The starting design, a 70-residue minibinder, sat with its first and third helices against a largely helical face of a STAS/SEC14 domain-containing protein from Pontibacter. Structures and outcomes alike were computed, so each verdict rested on a prediction rather than an assay.

Target: MSEKEITIIDEPEFLIFVRPTEQLMVVQAKGVVPSRIYRKGLSAAIETAIEMQLKFWLVNNKAGGIISTEDQIWATEITVPRLASASRLKKMAFIVPDDVLSKLILENLMDLSRPIYPFEMQFFDRLEDAYRWFRDTEKTL

Starting binder: SNAARKAKLIDQLSGFLYIAERKTGDPDQIRRTSSLIAEVENSSPDDVDYFYDEAVDLVRGIREERLARQ

Co-folded model of the target and the binder:
């Protein structure tokens, strides 16, 4: 069966799409993401995840996208709380960048975020491991 | 380039400062992170490898200190 993808934003620096049969939102960034594109895309993605009752969210950091500090603040203060309060999201996976410092900073943020949000957050080196982690949610005991 | 690497390092540390200011509120973490940012800003781009390593040590050390207090 082919997976149908619904594109939310498709710019050179920022790609967001949905795989509805997997209930999965995918966010990918590379290079410097302009603020307008970041905020437009992420806002649309959050509302789509709420409307479609998506369970899974994947952030692919492998390409090393750069989001400004101001935009990161906006996302953590405005968009992530809305996702947490209004969506059916169960798991958010991060594919870690190769950069050691970026990975360590992400680990700090995840440590502080896990007890606050109703969804699980975890990072992985490989996409296959994240997808398996999502599929484990579909298993019943 | 080292100039691009220095700019990226400053941005990474600024994100970590955000965590200190908004997520933890820890004055020691804020002071240490702000101090390192200032050092990097005043440094030659040729020193970027040294300051990258300092940043790794800072971020790793702060996490270890936090976990030890729990």
């Amino acid at each position: 069966m082919s997976e149908k993808e619904i594109t939310i934003i498709d710019e050179p620096e920022f790609l967001i799409f949905v795989r509805p049969t997997e209930q999965l939102m995918v966010v990918q960034a590379k290079g410097v993401v302009p603020s307008r594109i970041y905020r437009k895309g992420l806002s649309a993605a959050i509302e789509t995840a709420i409307e479609m009752q998506l369970k899974f969210w994947l952030v692919n950091n492998k390409a090393g996208g750069i989001i400004s500090t101001e935009d990161q603040i906006w996302a953590t203060e405005i968009t992530v709380p809305r996702l947490a309060s209004a969506s059916r999201l169960k798991k958010m996976a991060f594919i870690v960048p190769d950069d050691v410092l970026s990975k360590l900073i992400l680990e700090n943020l995840m440590d502080l975020s896990r007890p606050i949000y109703p969804f699980e957050m975890q990072f992985f080196d490989r996409l296959e491991d994240a997808y398996r982690w999502f599929r484990d949610t579909e298993k019943t005991l | 380039s080292n100039a691009a690497r220095k700019a990226k390092l400053i941005d990474q540390l600024s994100g970590f400062l955000y965590i200190a200011e908004r997520k933890t509120g820890d004055p020691d973490q804020i002071r240490r992170t702000s101090s390192l940012i200032a050092e990097v800003e005043n440094s030659s781009p040729d020193d970027v490898d040294y300051f990258y390593d300092e940043a790794v040590d800072l971020v790793r050390g702060i996490r270890e200190e936090r976990l030890a207090r729990q």

The binder's first helix ran from Gln12, by target Asp99 and Ser102, through Ile19 on target Leu109, to Arg22, paired with target Glu77. Its third helix laid Val56 and Val59 on a hydrophobic patch around target Leu101 and Leu104, while its Arg63 and Arg66 reached target Asp111.

## Round 1: Y52E

The binder bearing Y52E was predicted to engage the target about as tightly as the start. In the third helix, Tyr52 had hydrogen-bonded to target Asp99 and the backbone of Val100 and Leu101, whereas glutamate found no steady partner. A new salt bridge from binder Lys8 to target Asp99 may have compensated. The start remained the running best.

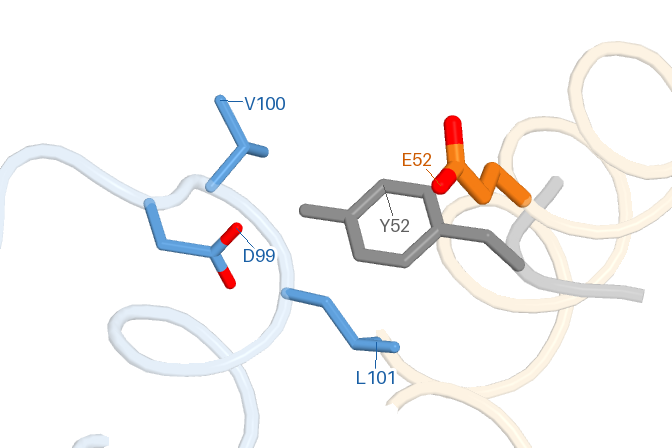
Y52E beside target Asp99, Val100 and Leu101, with the old side chain gray, the new one orange and target residues blue. Dashes in these pictures mark polar contacts in a single prediction; some don't hold up in repeat predictions, and the text doesn't count them.

## Round 2: V59D

Introduced into this binder, V59D was a severe setback for predicted binding. Val59 had nestled against target Leu101, Leu104 and Ile105; aspartate instead hydrogen-bonded to target Asn108, and the pose shifted, with binder Gln12 losing its hydrogen bonds. Burying a charge in that hydrophobic patch was probably too costly.

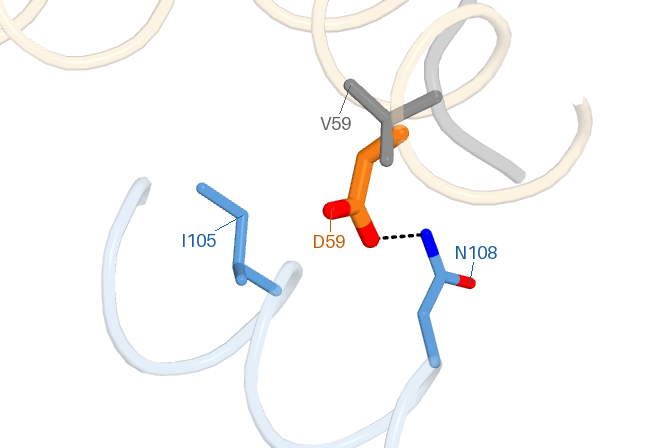
V59D near target Ile105 and Asn108, with the old binder laid onto the new pose.

## Round 3: Q12H

Q12H seemed to leave modelled affinity intact. Histidine kept glutamine's contacts with target Leu101 and Ser102 and exchanged the hydrogen bond to target Asp99 for packing against Ile105, apparently an even trade.

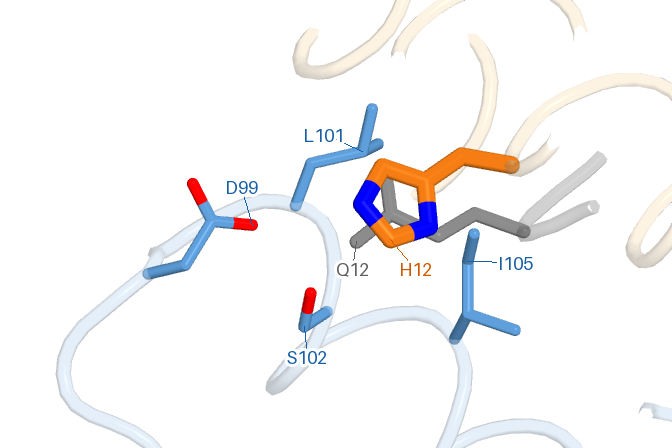
Q12H among target Asp99, Leu101, Ser102 and Ile105.

## Round 4: R60E

Next came R60E. It made little difference to predicted binding. Arg60 had leaned on target Leu104, which glutamate only grazed. With no salt bridge at stake, the charge presumably mattered little.

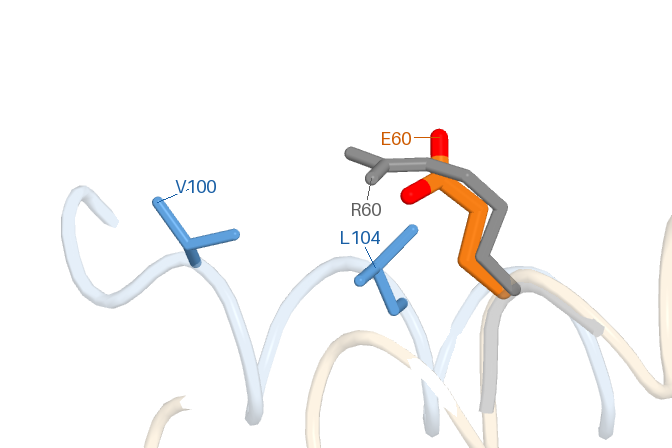
R60E beside target Val100 and Leu104.

## Round 5: S14P/V56F

The binder bearing S14P/V56F was predicted to engage the target far less tightly than the running best. Ser14 had only brushed target Thr69, while Val56 had rested on target Val100, Leu101 and Leu104. The variant could not be placed reliably. Proline may have disrupted the first helix, or phenylalanine crowded the patch, but neither was tested alone.

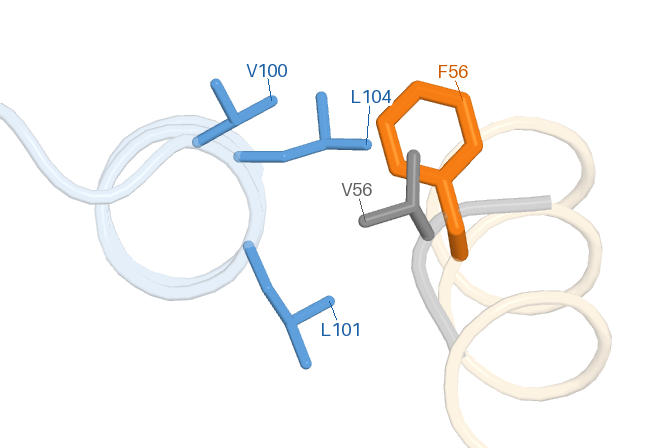
V56F with target Val100, Leu101 and Leu104.

## Round 6: D11T/F16Q

Introduced together, D11T/F16Q improved computed binding and became the running best. Thr11 gave up aspartate's hydrogen bond to target Thr69. Gln16 kept phenylalanine's packing against target Ile105 and hydrogen-bonded to target Asn108, which the ring had merely lain against. Pairing two amides plausibly helped, though the credit could not be divided between the mutations.

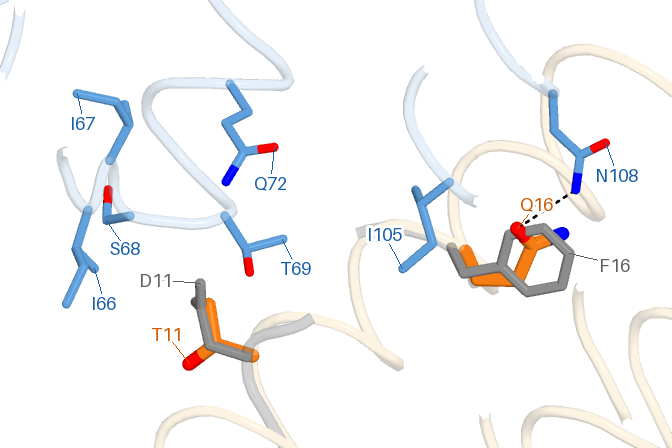
D11T/F16Q with target residues including Ile67, Thr69, Ile105 and Asn108.

## Round 7: Y18L

Y18L appeared to enhance predicted affinity and was carried forward. Tyr18 had lain across target Ile73, Thr76 and Glu77, hydrogen-bonding to the last; leucine settled against target Thr69, Glu70 and Ile73. Binder Ile19, Arg22 and Lys23 all gained contacts, suggesting that the smaller side chain let the first helix seat better.

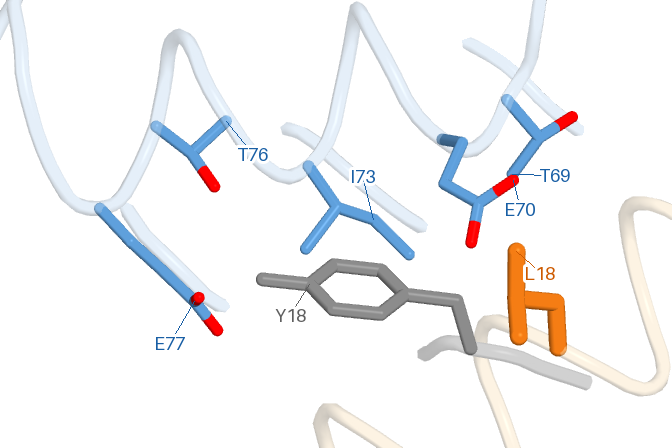
Y18L against target Thr69, Glu70, Ile73, Thr76 and Glu77.

## Round 8: R60K

Consider R60K. It left predicted binding about the same. Lysine rested on target Leu104, which arginine by now only skimmed, but binder Val59 lost touch with target Leu101, perhaps cancelling any gain.

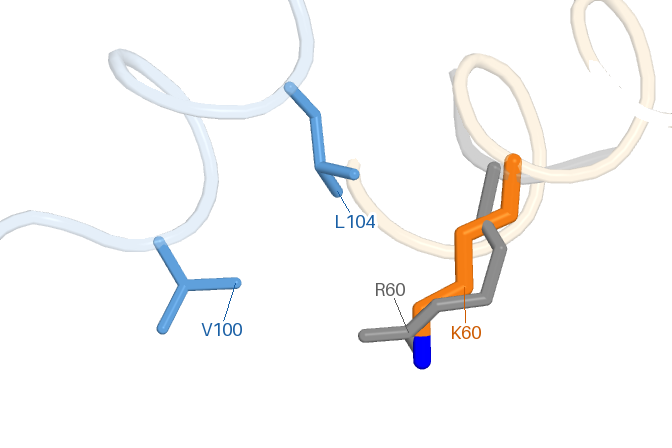
R60K beside target Val100 and Leu104.

## Round 9: R63H

With R63H, the binder was modelled to hold the target about as tightly as the running best. Histidine replaced the salt bridge to target Asp111 with a hydrogen bond and packing. Binder Arg66 lost its bridge to that aspartate too, so those charge pairs seemed dispensable.

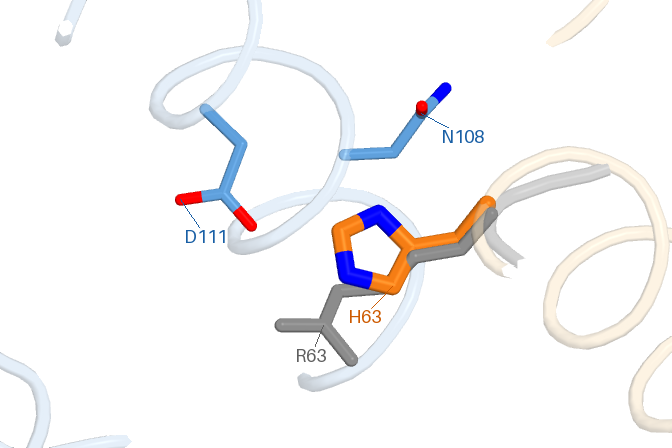
R63H near target Asn108 and Asp111.

## Round 10: R63K

In this binder, R63K was neutral for predicted binding. Lysine paired with target Glu107 where arginine had paired with Asp111, and either acidic partner apparently served.

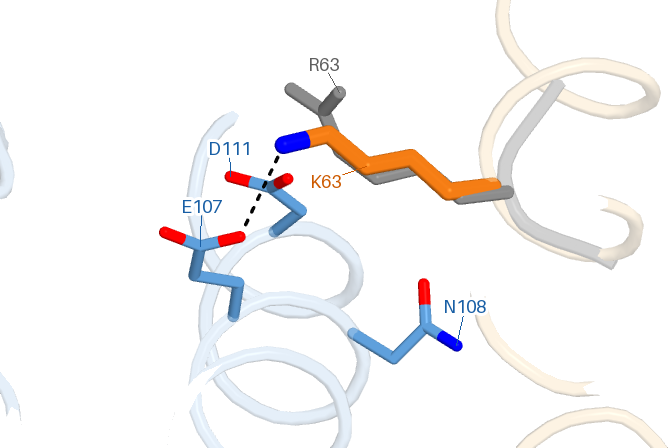
R63K with target Glu107, Asn108 and Asp111.

## Round 11: Q16L

Q16L seemed to preserve computed affinity. Leucine lost glutamine's packing against target Ile105 and its hydrogen bond to target Asn108, and binder Arg22 lost its salt bridge to target Glu77. The contacts did not explain why this cost so little.

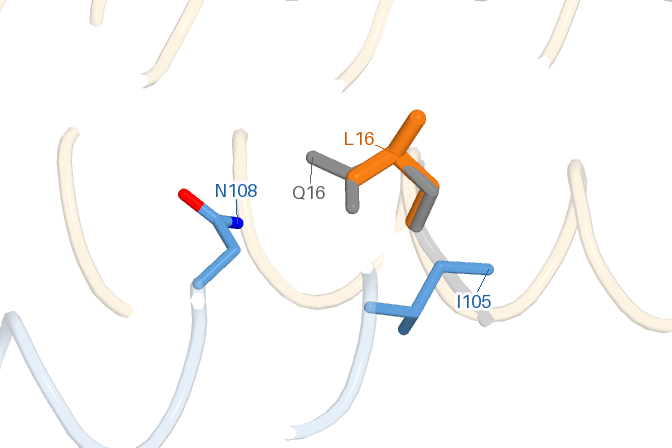
Q16L beside target Ile105 and Asn108.

## Round 12: R66N

Then came R66N. It helped predicted binding and joined the running best. Near the end of the third helix, asparagine kept arginine's hydrogen bond to target Asn108 and contact with Leu112, but dropped the salt bridge to target Asp111. Binder Leu67 now packed against that aspartate, and binder Gln70 hydrogen-bonded to its backbone. The shorter side chain may have let the binder's tail draw closer.

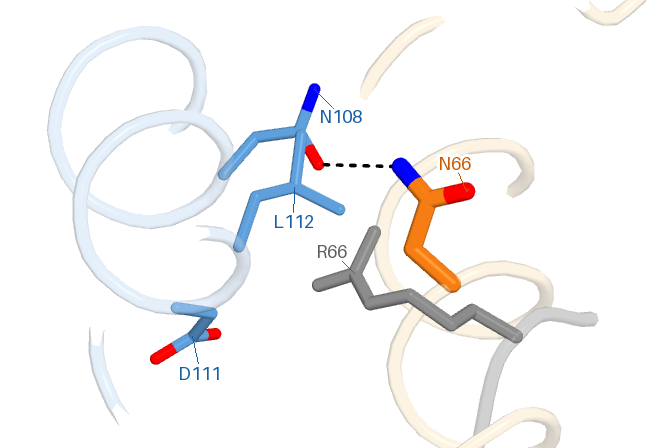
R66N among target Asn108, Asp111 and Leu112.

## Round 13: V56I

The binder carrying V56I was expected to engage about as tightly as the running best. Isoleucine retained valine's contacts with target Val100 and Leu101 and reached Leu104, but binder Arg60 lost that same leucine, so the packing seemed merely redistributed.

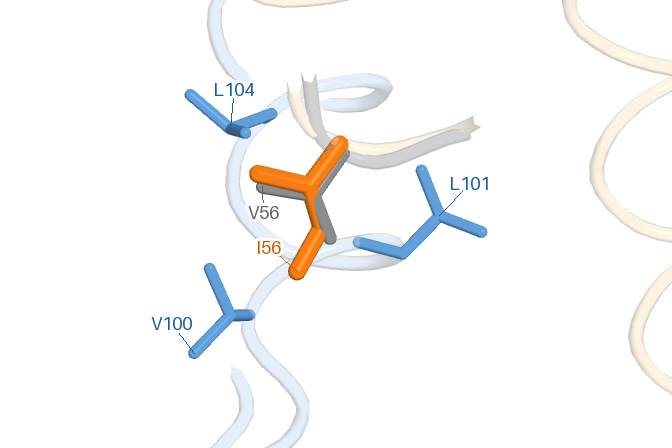
V56I against target Val100, Leu101 and Leu104.

## Round 14: I19Y

Placed in the first helix, I19Y was a large setback for modelled binding. Ile19 had touched target Thr69 and Leu109; tyrosine kept only the latter, and binder Leu18 came away from target Glu70. The long, polar-tipped ring probably fitted poorly in a space suited to a compact aliphatic group.

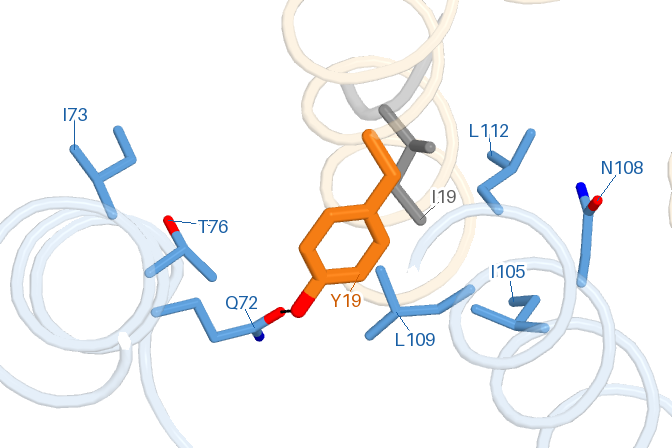
I19Y amid target residues including Ile73, Thr76, Ile105 and Leu109.

## Round 15: R60Y

R60Y appeared to leave predicted affinity unchanged. Tyrosine lay against target Leu104 as arginine had. Acidic, basic and aromatic replacements had all been tolerated here, suggesting a peripheral position.

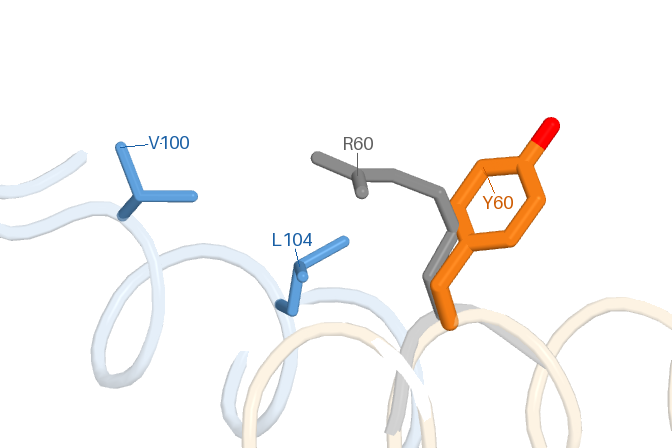
R60Y beside target Val100 and Leu104.

## Round 16: Q16L

Take Q16L again, now alongside binder Asn66. It made no real difference to computed binding. Leucine only brushed target Ile105 and Asn108, forfeiting glutamine's hydrogen bond. That argued against crediting this bond alone for the gain in round 6.

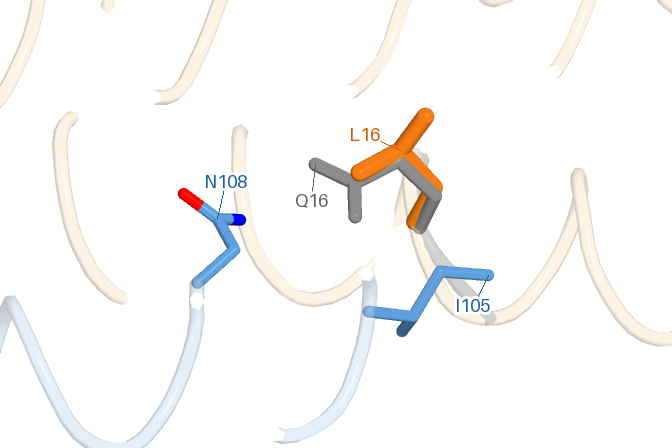
Q16L near target Ile105 and Asn108.

## Round 17: K23W

The binder bearing K23W was predicted to hold the target far less tightly than the running best. Lys23 had hydrogen-bonded to target Thr76, paired with Glu77 and laid its stem along Leu109 and Leu112. Tryptophan spread further, reaching target Ile73, Ser113 and Ile116, but made neither polar interaction. Broader packing apparently could not replace them.

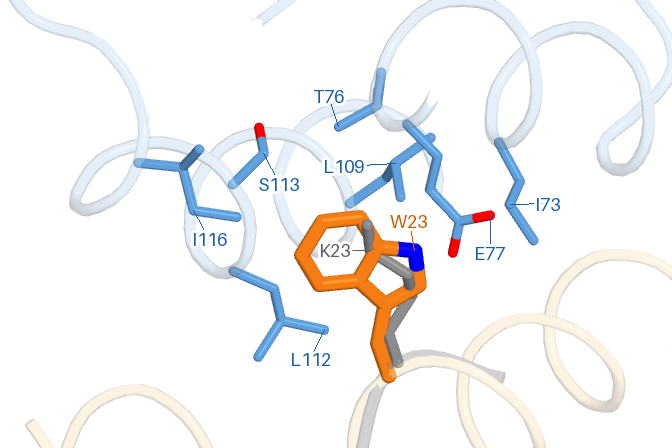
K23W with target residues including Thr76, Glu77, Leu109 and Leu112.

## Round 18: L18F

Introduced into this binder, L18F sharply weakened predicted binding. Phenylalanine touched target Thr69, Glu70 and Ile73 just as leucine had, so local contacts did not explain the drop, although distant binder Gln70 lost target Pro115. Since tyrosine had also fared worse than leucine, aromatic bulk here may have hindered seating.

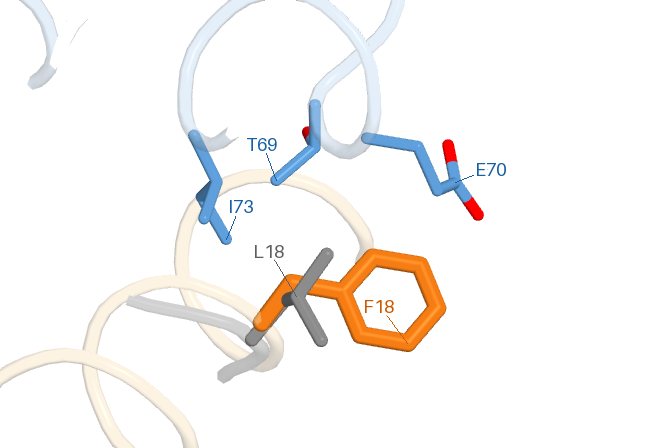
L18F against target Thr69, Glu70 and Ile73.

## Round 19: Q12D

Q12D seemed to leave modelled affinity intact. Aspartate lost glutamine's hydrogen bonds and put a like charge near target Asp99. Added packing against target Ile105, and a hydrogen bond from binder Lys8 to target Ser102, may have offset that.

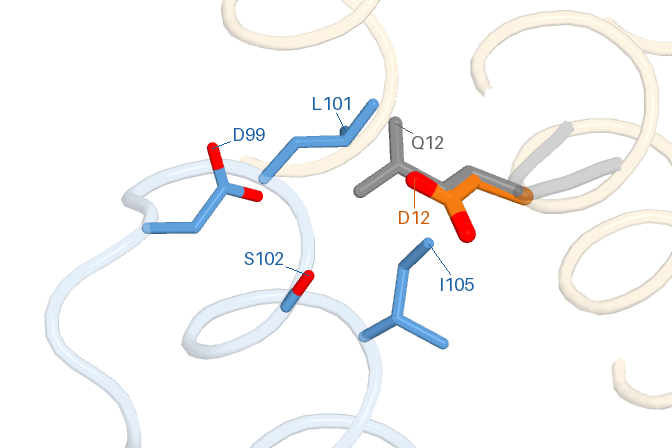
Q12D among target Asp99, Leu101, Ser102 and Ile105.

## What this target wants

The best design overall carried D11T/F16Q/Y18L/R66N. It ranked far above the start in predicted binding, with a confidently modelled interface.

Final binder: SNAARKAKLITQLSGQLLIAERKTGDPDQIRRTSSLIAEVENSSPDDVDYFYDEAVDLVRGIREENLARQ

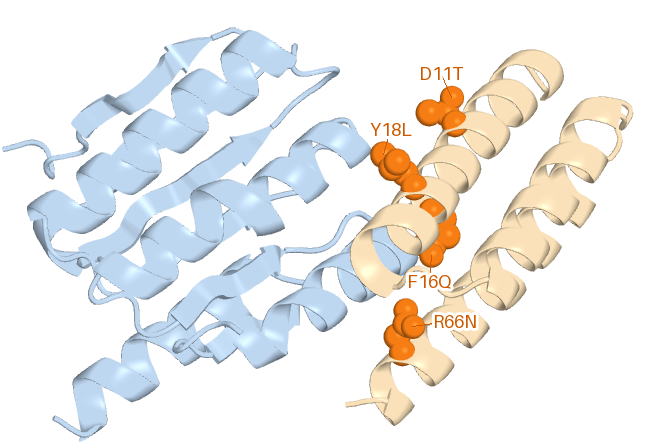
The whole final complex, with the target pale blue, the binder pale orange and side chains that differ from the start as orange spheres.

The predictions favored compact aliphatic side chains at the heart of the interface: binder Leu18 against target Ile73, binder Ile19 against target Leu109, and binder Val59 on target Leu101, Leu104 and Ile105. At binder position 23 they favored lysine, whose stem could pack while its tip met target Thr76 and Glu77. They also preferred the short, polar Asn66 on the binder, facing target Asn108, and binder Thr11 and Gln16 taken together.

Binder positions 12, 52, 60 and 63 tolerated every replacement tried, while 16 accepted leucine and 56 isoleucine. The changes to avoid, by these predictions, were aromatic rings at binder positions 18, 19 and 23, a negative charge at 59, and proline at 14 combined with phenylalanine at 56.